# Engineering an antibody Fv against an Hpt domain-containing protein

The target was an Hpt domain-containing protein: MDFLEAMQKIVPDVNRTLCRFSGNQKLWERFVKKFGDDPSYSDLGKAVEENDEEGIERMAHTLKGVAANMGFDPLSEACAKLVSAVRSKKTEEYAEDWTVIQEQHGKIMDVIKDL

The starting Fv, with its heavy and light chains each numbered sequentially, was: VH: QVQLPESGPRLVKPSETLSLTCSVSGESISKGLKWWTWIRQHPGKGLEWIGNIFLKTTTNYSPSLKTRLTISIDTSKNQFYLRLNSATAADTAVYYCARIGYGRDRETGRTILEAVWGQGTTVTVSS VL: DIVMTQSPLSLPVTPGEPASISCRSSQSLLYGDVVNLLDWYLQKPGQSPQLLIYLASKRASGVPDRFSGSGSGTYFTLKISRVEAEDVGVYYCMQRRSSSHTFGQGTKVEIK

Folding the sequences together gives this model.
């Protein structure tokens, strides 16, 4: 599958994201592949397992930024939702916000594993 | 490997409090984003969600039982509890405890929902 | 409170044939525009319920691929592509969209 075809599946605005990389598709592709090794998602999962609220907020905020830089806006927005829930102590939202993050991350990983 | 045996009196007199214990083994009740849940099933009927406790302190109750219902947790004993005040014959049922929560499949690494149920305990409310 | 309505309530089946159970919710179960907070359970005779399908379409660990779930919003379907004798029991949908989780009435599947 062509890299840009793959990004169309998981990046809502491919042109804006490519402009962020100065039109350099190979540079963008390199960072997308490194995203697959990014520890923010697994670290967030650890914080969730430990009920570490400070860790949940911190790691969700980190993953939000990393996802946004790659153009993965749905994942970035899902992370922002969890950050907001923790800051406002809406504990009833934590599990399902984490569920949305897991779904969005999984979609991305399913696409990029074939690159 | 996680087990959730229910225990408590099998016979409860009308107007008394129905009290049950769910003992959790194989994992810590204080970890993860998990709903520690009570469900009951009246003779010949379907499943009725009673309520749960989440993150040690957040309780959610069935509206029809809310005024009589308390669900609590003791993390030092790795147990959670059901108290249903002012019992009537209509509370006769099999009572289950359950843990519902997200985890990772150890073999594939994918996110999964896990639901573990106790074996159920029959409580009869009768004079 | 979200009301869950199953159809049919009784489903006699012939082994080897497909079966289908529907579940309708009084409110949308969609969360975050991404996930439907709807699970399916099977209670076999004399047993505690067991999870079959979660998030409308995902099979729980160890569940055969003859079981599948679909649907979104307020209407969901559980399908068994080829019914086996061990599939008898009562099937329940359950929503987790609200803090008050609720079950459907159950669908009794039995060999005719």
């Amino acid at each position: 599958m062509d890299f840009l075809e793959a990004m169309q599946k998981i990046v809502p605005d491919v042109n804006r994201t490519l402009c962020r990389f100065s039109g350099n598709q190979k540079l963008w592709e390199r960072f997308v592949k490194k995203f697959g090794d990014d520890p923010s998602y697994s670290d967030l999962g650890k914080a969730v397992e430990e009920n570490d609220e400070e860790g949940i907020e911190r790691m969700a905020h980190t993953l939000k930024g990393v996802a946004a830089n790659m153009g993965f806006d749905p994942l970035s927005e899902a992370c922002a939702k969890l950050v907001s829930a923790v800051r406002s102590k809406k504990t009833e939202e934590y599990a399902e916000d984490w569920t949305v993050i897991q779904e969005q991350h999984g979609k991305i990983m399913d696409v990029i594993k074939d690159l | 490997q996680v087990q959730l045996p229910e225990s408590g009196p099998r016979l409860v007199k009308p107007s008394e409090t129905l009290s049950l214990t769910c003992s959790v083994s194989g994992e810590s009740i204080s970890k993860g984003l998990k709903w520690w849940t009570w469900i009951r099933q009246h003779p010949g009927k379907g499943l009725e969600w009673i309520g749960n406790i989440f993150l040690k302190t957040t309780t959610n109750y069935s509206p029809s039982l809310k005024t009589r219902l308390t669900i609590s947790i003791d993390t030092s004993k790795n147990q959670f509890y059901l108290r249903l005040n002012s019992a009537t014959a209509a509370d006769t049922a099999v009572y289950y405890c359950a843990r519902i929560g997200y985890g990772r499949d150890r073999e594939t690494g994918r996110t999964i929902l896990e639901a573990v149920w106790g074996q159920g305990t029959t409580v009869t409310v009768s004079s | 409170d979200i009301v869950m309505t199953q159809s049919p309530l009784s489903l006699p089946v012939t082994p080897g044939e497909p079966a289908s159970i529907s579940c309708r919710s009084s409110q949308s179960l969609l969360y975050g525009d991404v996930v439907n907070l709807l699970d399916w359970y099977l209670q076999k005779p004399g047993q505690s319920p067991q999870l079959l399908i979660y998030l409308a379409s995902k099979r729980a660990s160890g569940v055969p691929d003859r079981f599948s779930g679909s649907g979104s919003g307020t209407y969901f379907t559980l399908k068994i592509s080829r019914v086996e004798a061990e599939d008898v029991g009562v099937y329940y949908c359950m929503q987790r969209r609200s803090s008050s989780h609720t079950f459907g009435q159950g669908t009794k599947v039995e060999i005719k």

All structures and binding changes described here are computational predictions, not experimental observations.

## Light CDR1 and heavy CDR1 and CDR2

Round 1 tested light Tyr31His. The tyrosine hydrogen-bonded to target Lys81 and Asp97 and lay against Glu96 and Val100. The variant was predicted to bind worse than the starting Fv, which remained the current lead. Histidine kept the Glu96 and Asp97 contacts but lost Lys81 and Val100, probably because its smaller ring could not span the site.

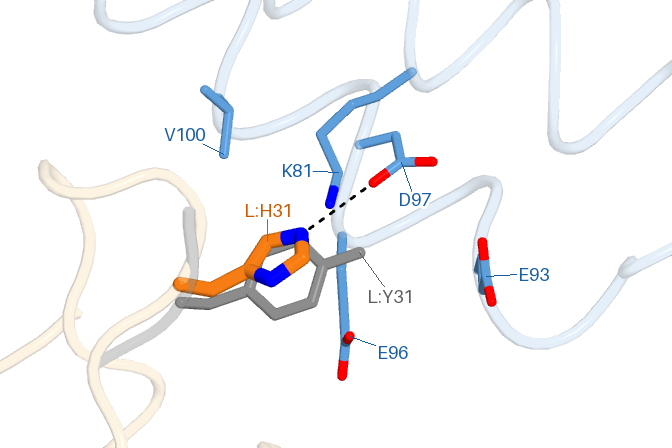
Light Tyr31His, with the old side chain in gray, the new one in orange, and target Lys81, Glu93, Glu96, Asp97 and Val100 in blue. Throughout, dashed lines are the polar contacts of just the one model drawn; only those that persist from model to model count as bonds in the text.

Round 2 introduced heavy Lys56Pro, replacing a lysine with no lasting target contact. The outcome was a predicted gain in binding, and the mutation was kept. Proline only grazed target Thr91, but contacts shifted elsewhere: heavy Phe54 and Asn60 engaged target Glu92, and heavy Tyr102 met Glu96, while heavy CDR1 lost contacts with target Glu49, Glu50 and Tyr94. Proline restricts the backbone, so it may have acted through the shape of the loop.

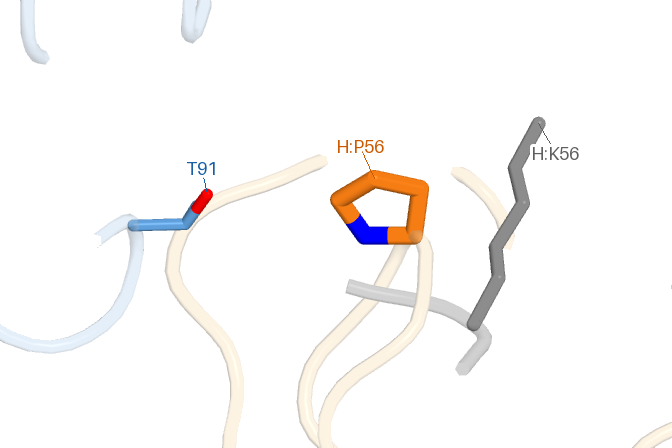
Heavy Lys56Pro near target Thr91, with the old binder superimposed on the new pose.

Round 3 made heavy Trp35Tyr, where the tryptophan brushed target Glu92 and Glu96. This was likely a poorer binder than the current lead and was set aside. Tyr35 hydrogen-bonded to target Glu96, while heavy Tyr102 lost its own hydrogen bond and packing there. The two tyrosines may have competed for one carboxylate.

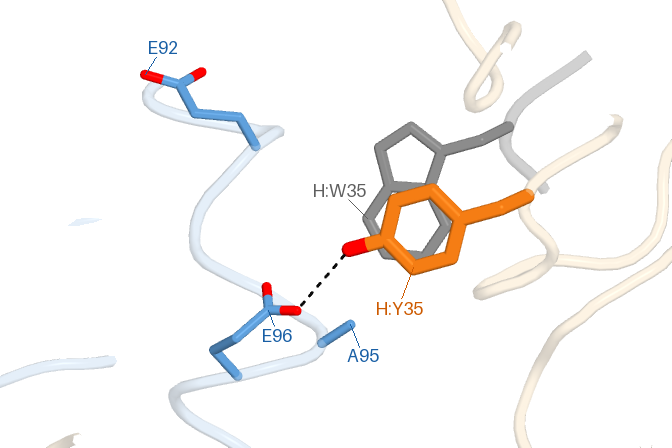
Heavy Trp35Tyr beside target Glu92, Ala95 and Glu96.

In round 4, heavy Phe54Leu replaced a ring resting on target Thr91 and Glu92. The Fv was expected to attach about as firmly, and Phe54 stayed. Leucine only skimmed those residues, but heavy Leu33 and Trp35 gained packing on target Tyr94 and Ala95, respectively, perhaps offsetting the loss.

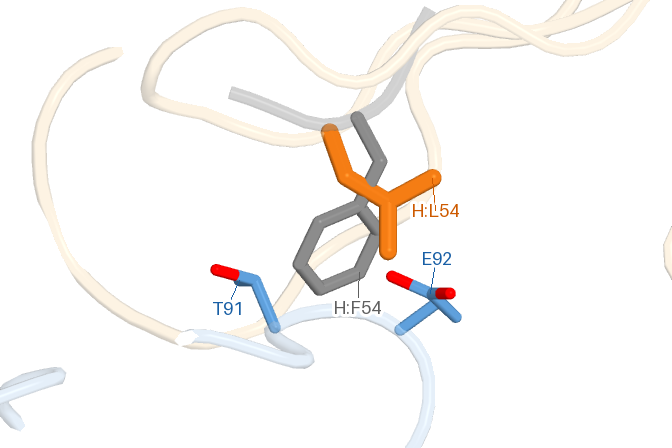
Heavy Phe54Leu beside target Thr91 and Glu92.

## Light CDR1 and CDR3

Round 5 tested light Leu37Arg, at a leucine packed against target Glu96. The variant was predicted to bind far worse and was discarded. The complex could not be modelled reliably, so no new contacts could be assigned. Although arginine might seem a natural partner for glutamate, this position may lack room for a long, charged side chain.

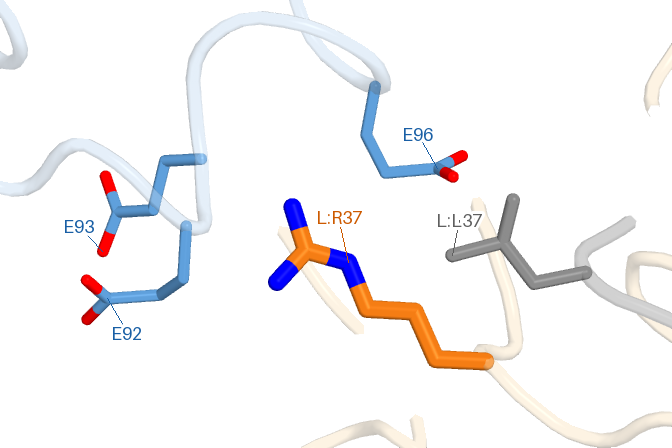
Light Leu37Arg with target Glu92, Glu93 and Glu96.

Round 6 introduced light Gly32Arg, where the glycine made only glancing contact with target Val100. The computed outcome was a gain in binding, and this variant became the current lead. Arginine formed salt bridges with target Glu93 and Asp97 and lay along Lys81 and Val100. Reaching two carboxylates apparently outweighed repulsion from the nearby positive charge of Lys81.

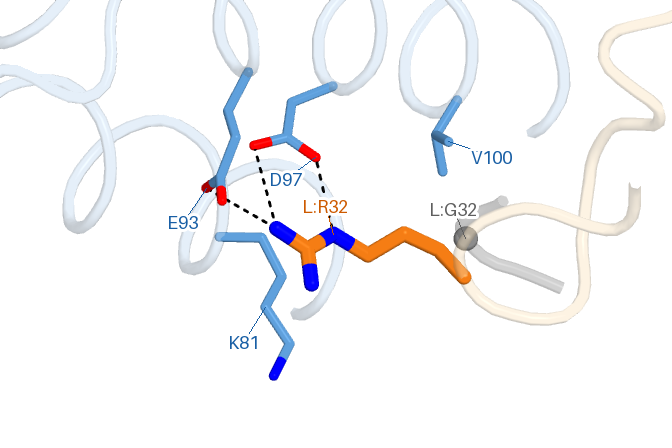
Light Gly32Arg with target Lys81, Glu93, Asp97 and Val100.

Round 7 made light His101Tyr, at a residue with no persistent target contact. The result was likely a weaker binder than the current lead, so His101 was retained. Tyrosine did not engage the target either, and heavy Thr111 lost a backbone hydrogen bond to target Gln102. Any effect was presumably indirect, as the contacts at position 101 offered no explanation.

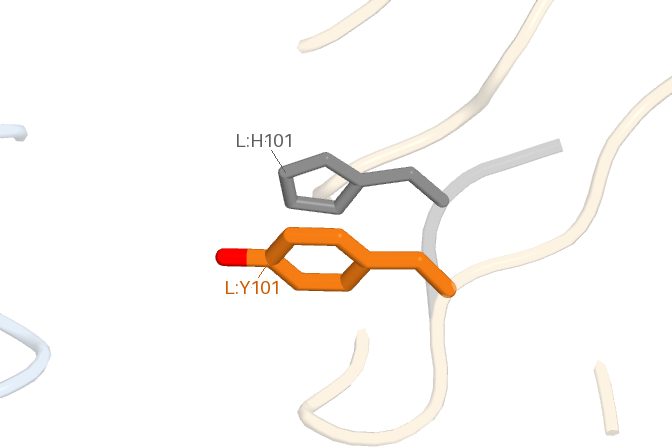
Light His101Tyr, with no target residue near enough to be drawn.

In round 8, light Ser99Arg replaced a serine that just reached target Glu92. The Fv was predicted to hold the target with similar firmness, and the mutation was not adopted. Arginine leaned on Glu92 without forming a salt bridge, while heavy Asn60 lost its hydrogen bond to that residue. The exchange seemed to bring no net benefit.

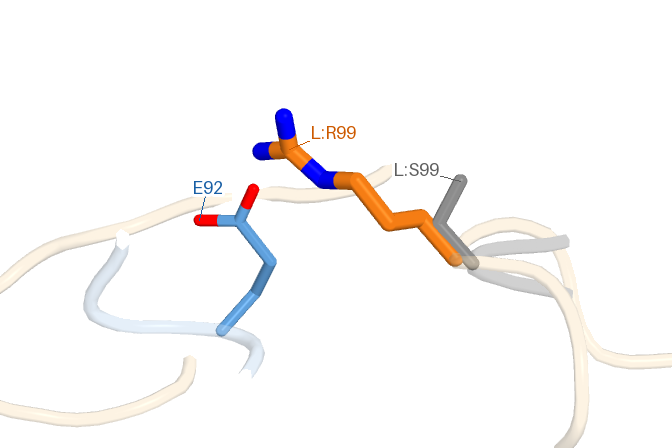
Light Ser99Arg beside target Glu92.

## Heavy CDR1 and CDR3

Round 9 tested heavy Leu33Glu. The leucine nestled against target Val48, Asn51, Tyr94 and Ala95. The variant was predicted to bind about as well, leaving the current lead unchanged. Glutamate touched all four only lightly. New contacts from heavy Tyr102 to target Glu96 and heavy Thr111 to target Trp98 may have compensated for the reduced hydrophobic packing.

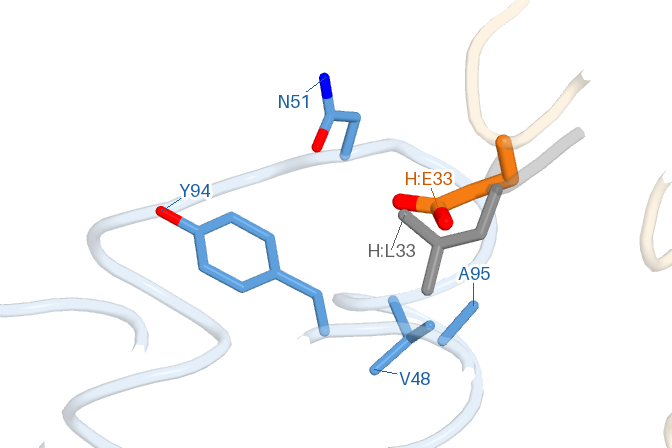
Heavy Leu33Glu with target Val48, Asn51, Tyr94 and Ala95.

Round 10 introduced heavy Thr111Pro. The threonine packed against target Gln102 and made a backbone hydrogen bond to it. The outcome was a modelled gain in binding, and the proline was carried forward. It gave up the hydrogen bond but lay across target Thr99, Gln102 and Glu103. Elsewhere, heavy Lys31 regained a salt bridge to target Glu50, while heavy CDR2 lost contacts with target Glu92. Broader packing and a stiffer loop plausibly explained the gain.

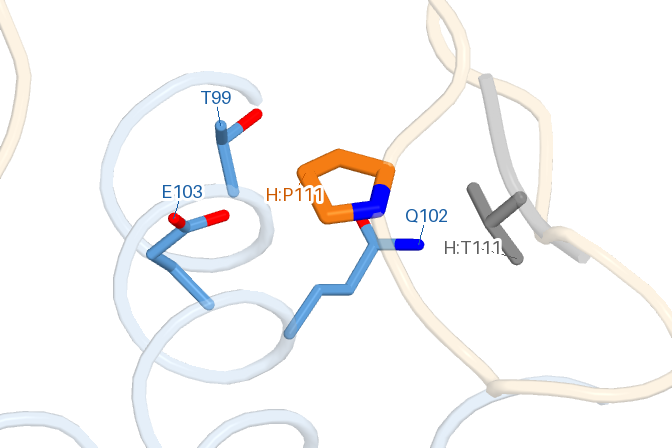
Heavy Thr111Pro with target Thr99, Gln102 and Glu103, the old binder superimposed on the new pose.

Round 11 made heavy Trp35Tyr again, with the tryptophan now resting on target Ala95 and Glu96. This was likely a better binder than the current lead and replaced it. Tyr35 packed against Ala95 alone, leaving Glu96 to heavy Tyr102. The competition suspected in round 3 was apparently absent after the addition of light Gly32Arg + heavy Thr111Pro, although the contacts did not show why tyrosine surpassed tryptophan. The same mutation had opposite predicted effects in two backgrounds.

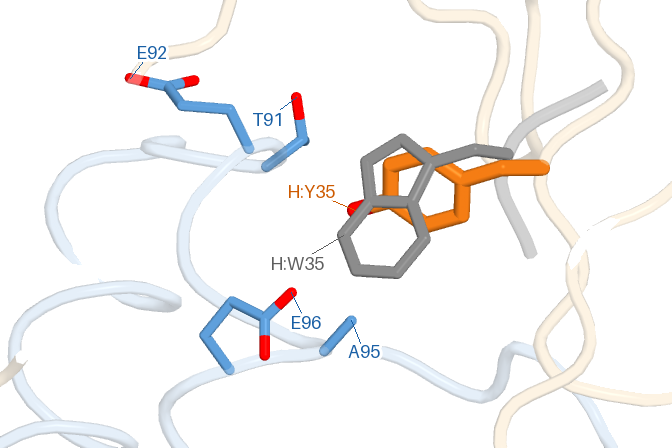
Heavy Trp35Tyr with target Thr91, Glu92, Ala95 and Glu96.

In round 12, heavy Arg110Tyr replaced an arginine that formed salt bridges with target Glu103 and Asp110 and lay along Glu103, Gly106 and Lys107. The Fv was expected to attach about equally firmly, and Arg110 stayed. Tyrosine covered much the same patch, hydrogen-bonding to Asp110 and the backbone of Gly106 and Lys107. These bonds probably stood in for the salt bridges.

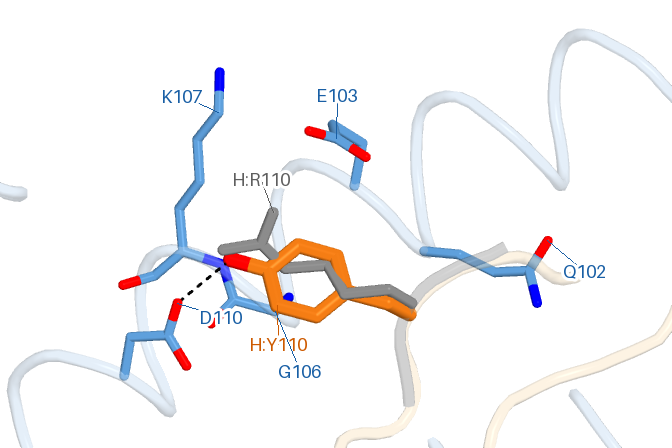
Heavy Arg110Tyr with target Gln102, Glu103, Gly106, Lys107 and Asp110.

## Around target Glu49 and Glu92

Round 13 tested heavy Phe54Trp, with the phenylalanine lying against target Thr91 and Glu92. The variant was computed to bind about as well and was not kept. The larger ring contacted target Asn51, Thr91 and Tyr94, but heavy Pro56 lost its packing on Tyr94. Together with round 4, this suggested a position tolerant of hydrophobic side chains of different sizes.

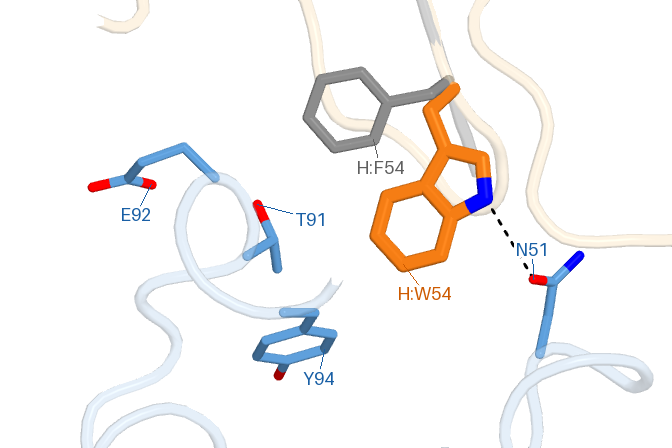
Heavy Phe54Trp with target Asn51, Thr91, Glu92 and Tyr94.

Round 14 introduced heavy Gly32Asn, where the glycine shared a main-chain hydrogen bond with target Glu49. The predicted outcome was a loss of binding, so glycine was retained. Asparagine packed against Glu49 and bonded to its backbone, but heavy Phe54 and Pro56 lost contact with target Glu92 and Tyr94, respectively. The added side chain may have disturbed the seating of the neighbouring loop.

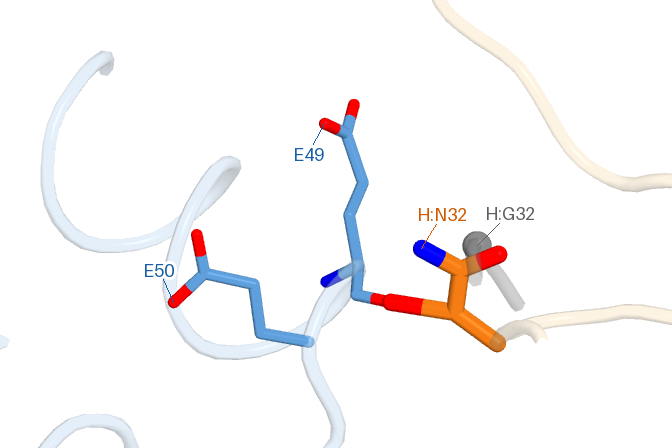
Heavy Gly32Asn beside target Glu49 and Glu50.

Round 15 made light Tyr31Arg. The tyrosine covered target Glu96, Asp97 and Val100 and hydrogen-bonded to Asp97. This was likely a poorer binder than the current lead and was dropped. Arginine formed a salt bridge with Glu96 and reached toward target Glu92 and Glu93, leaving Asp97 and Val100. Both replacements for Tyr31 lost Val100, suggesting that this packing mattered more than an added charge.

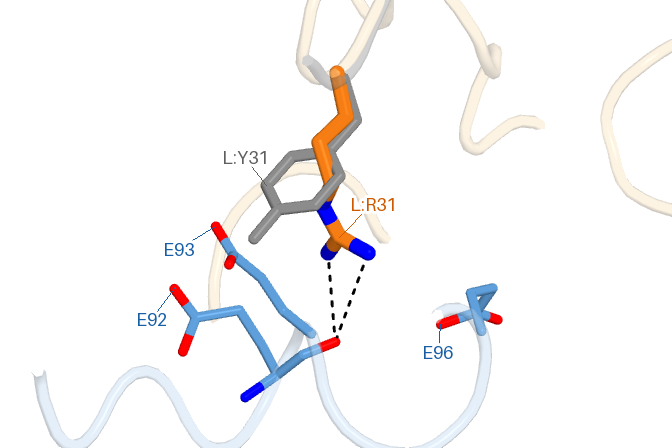
Light Tyr31Arg with target Glu92, Glu93 and Glu96, the old binder superimposed on the new pose.

## The interface as a whole

The best design carried heavy Trp35Tyr + Lys56Pro + Thr111Pro and light Gly32Arg. It was predicted to bind far better than the starting Fv, with a confidently modelled interface.

Its sequence was: VH: QVQLPESGPRLVKPSETLSLTCSVSGESISKGLKYWTWIRQHPGKGLEWIGNIFLPTTTNYSPSLKTRLTISIDTSKNQFYLRLNSATAADTAVYYCARIGYGRDRETGRPILEAVWGQGTTVTVSS VL: DIVMTQSPLSLPVTPGEPASISCRSSQSLLYRDVVNLLDWYLQKPGQSPQLLIYLASKRASGVPDRFSGSGSGTYFTLKISRVEAEDVGVYYCMQRRSSSHTFGQGTKVEIK

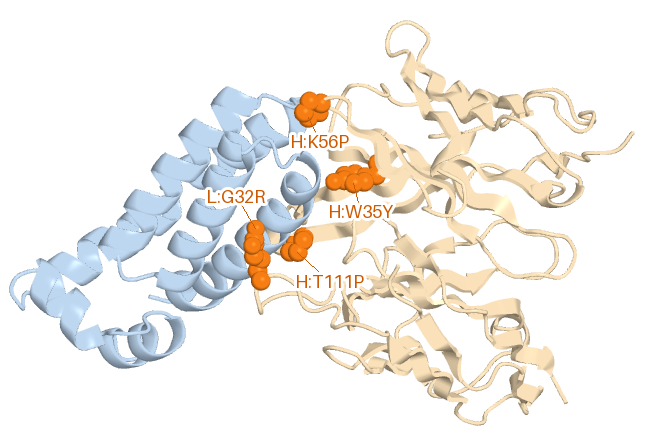
The final complex, with the target in pale blue, the binder in pale orange and the mutated side chains as orange spheres.

On this largely acidic surface, the predictions favor tyrosine at light 31, lying over target Glu96, Asp97 and Val100, and arginine at light 32, reaching target Glu93 and Asp97. They also favor prolines at heavy 56 and 111 and, in that background, tyrosine at heavy 35 against target Ala95. Heavy Tyr102 and light Arg96 engaged target Glu96, and light Lys58 paired with target Glu103, although these three binder positions were never varied.

Heavy 54 accepted several hydrophobic residues, heavy 110 either arginine or tyrosine, and heavy 33 either leucine or glutamate. The predictions argue against histidine or arginine at light 31, asparagine at heavy 32, tyrosine at light 101 and, above all, arginine at light 37. Added positive charge was favored only where it reached target carboxylates without sacrificing a well-packed side chain.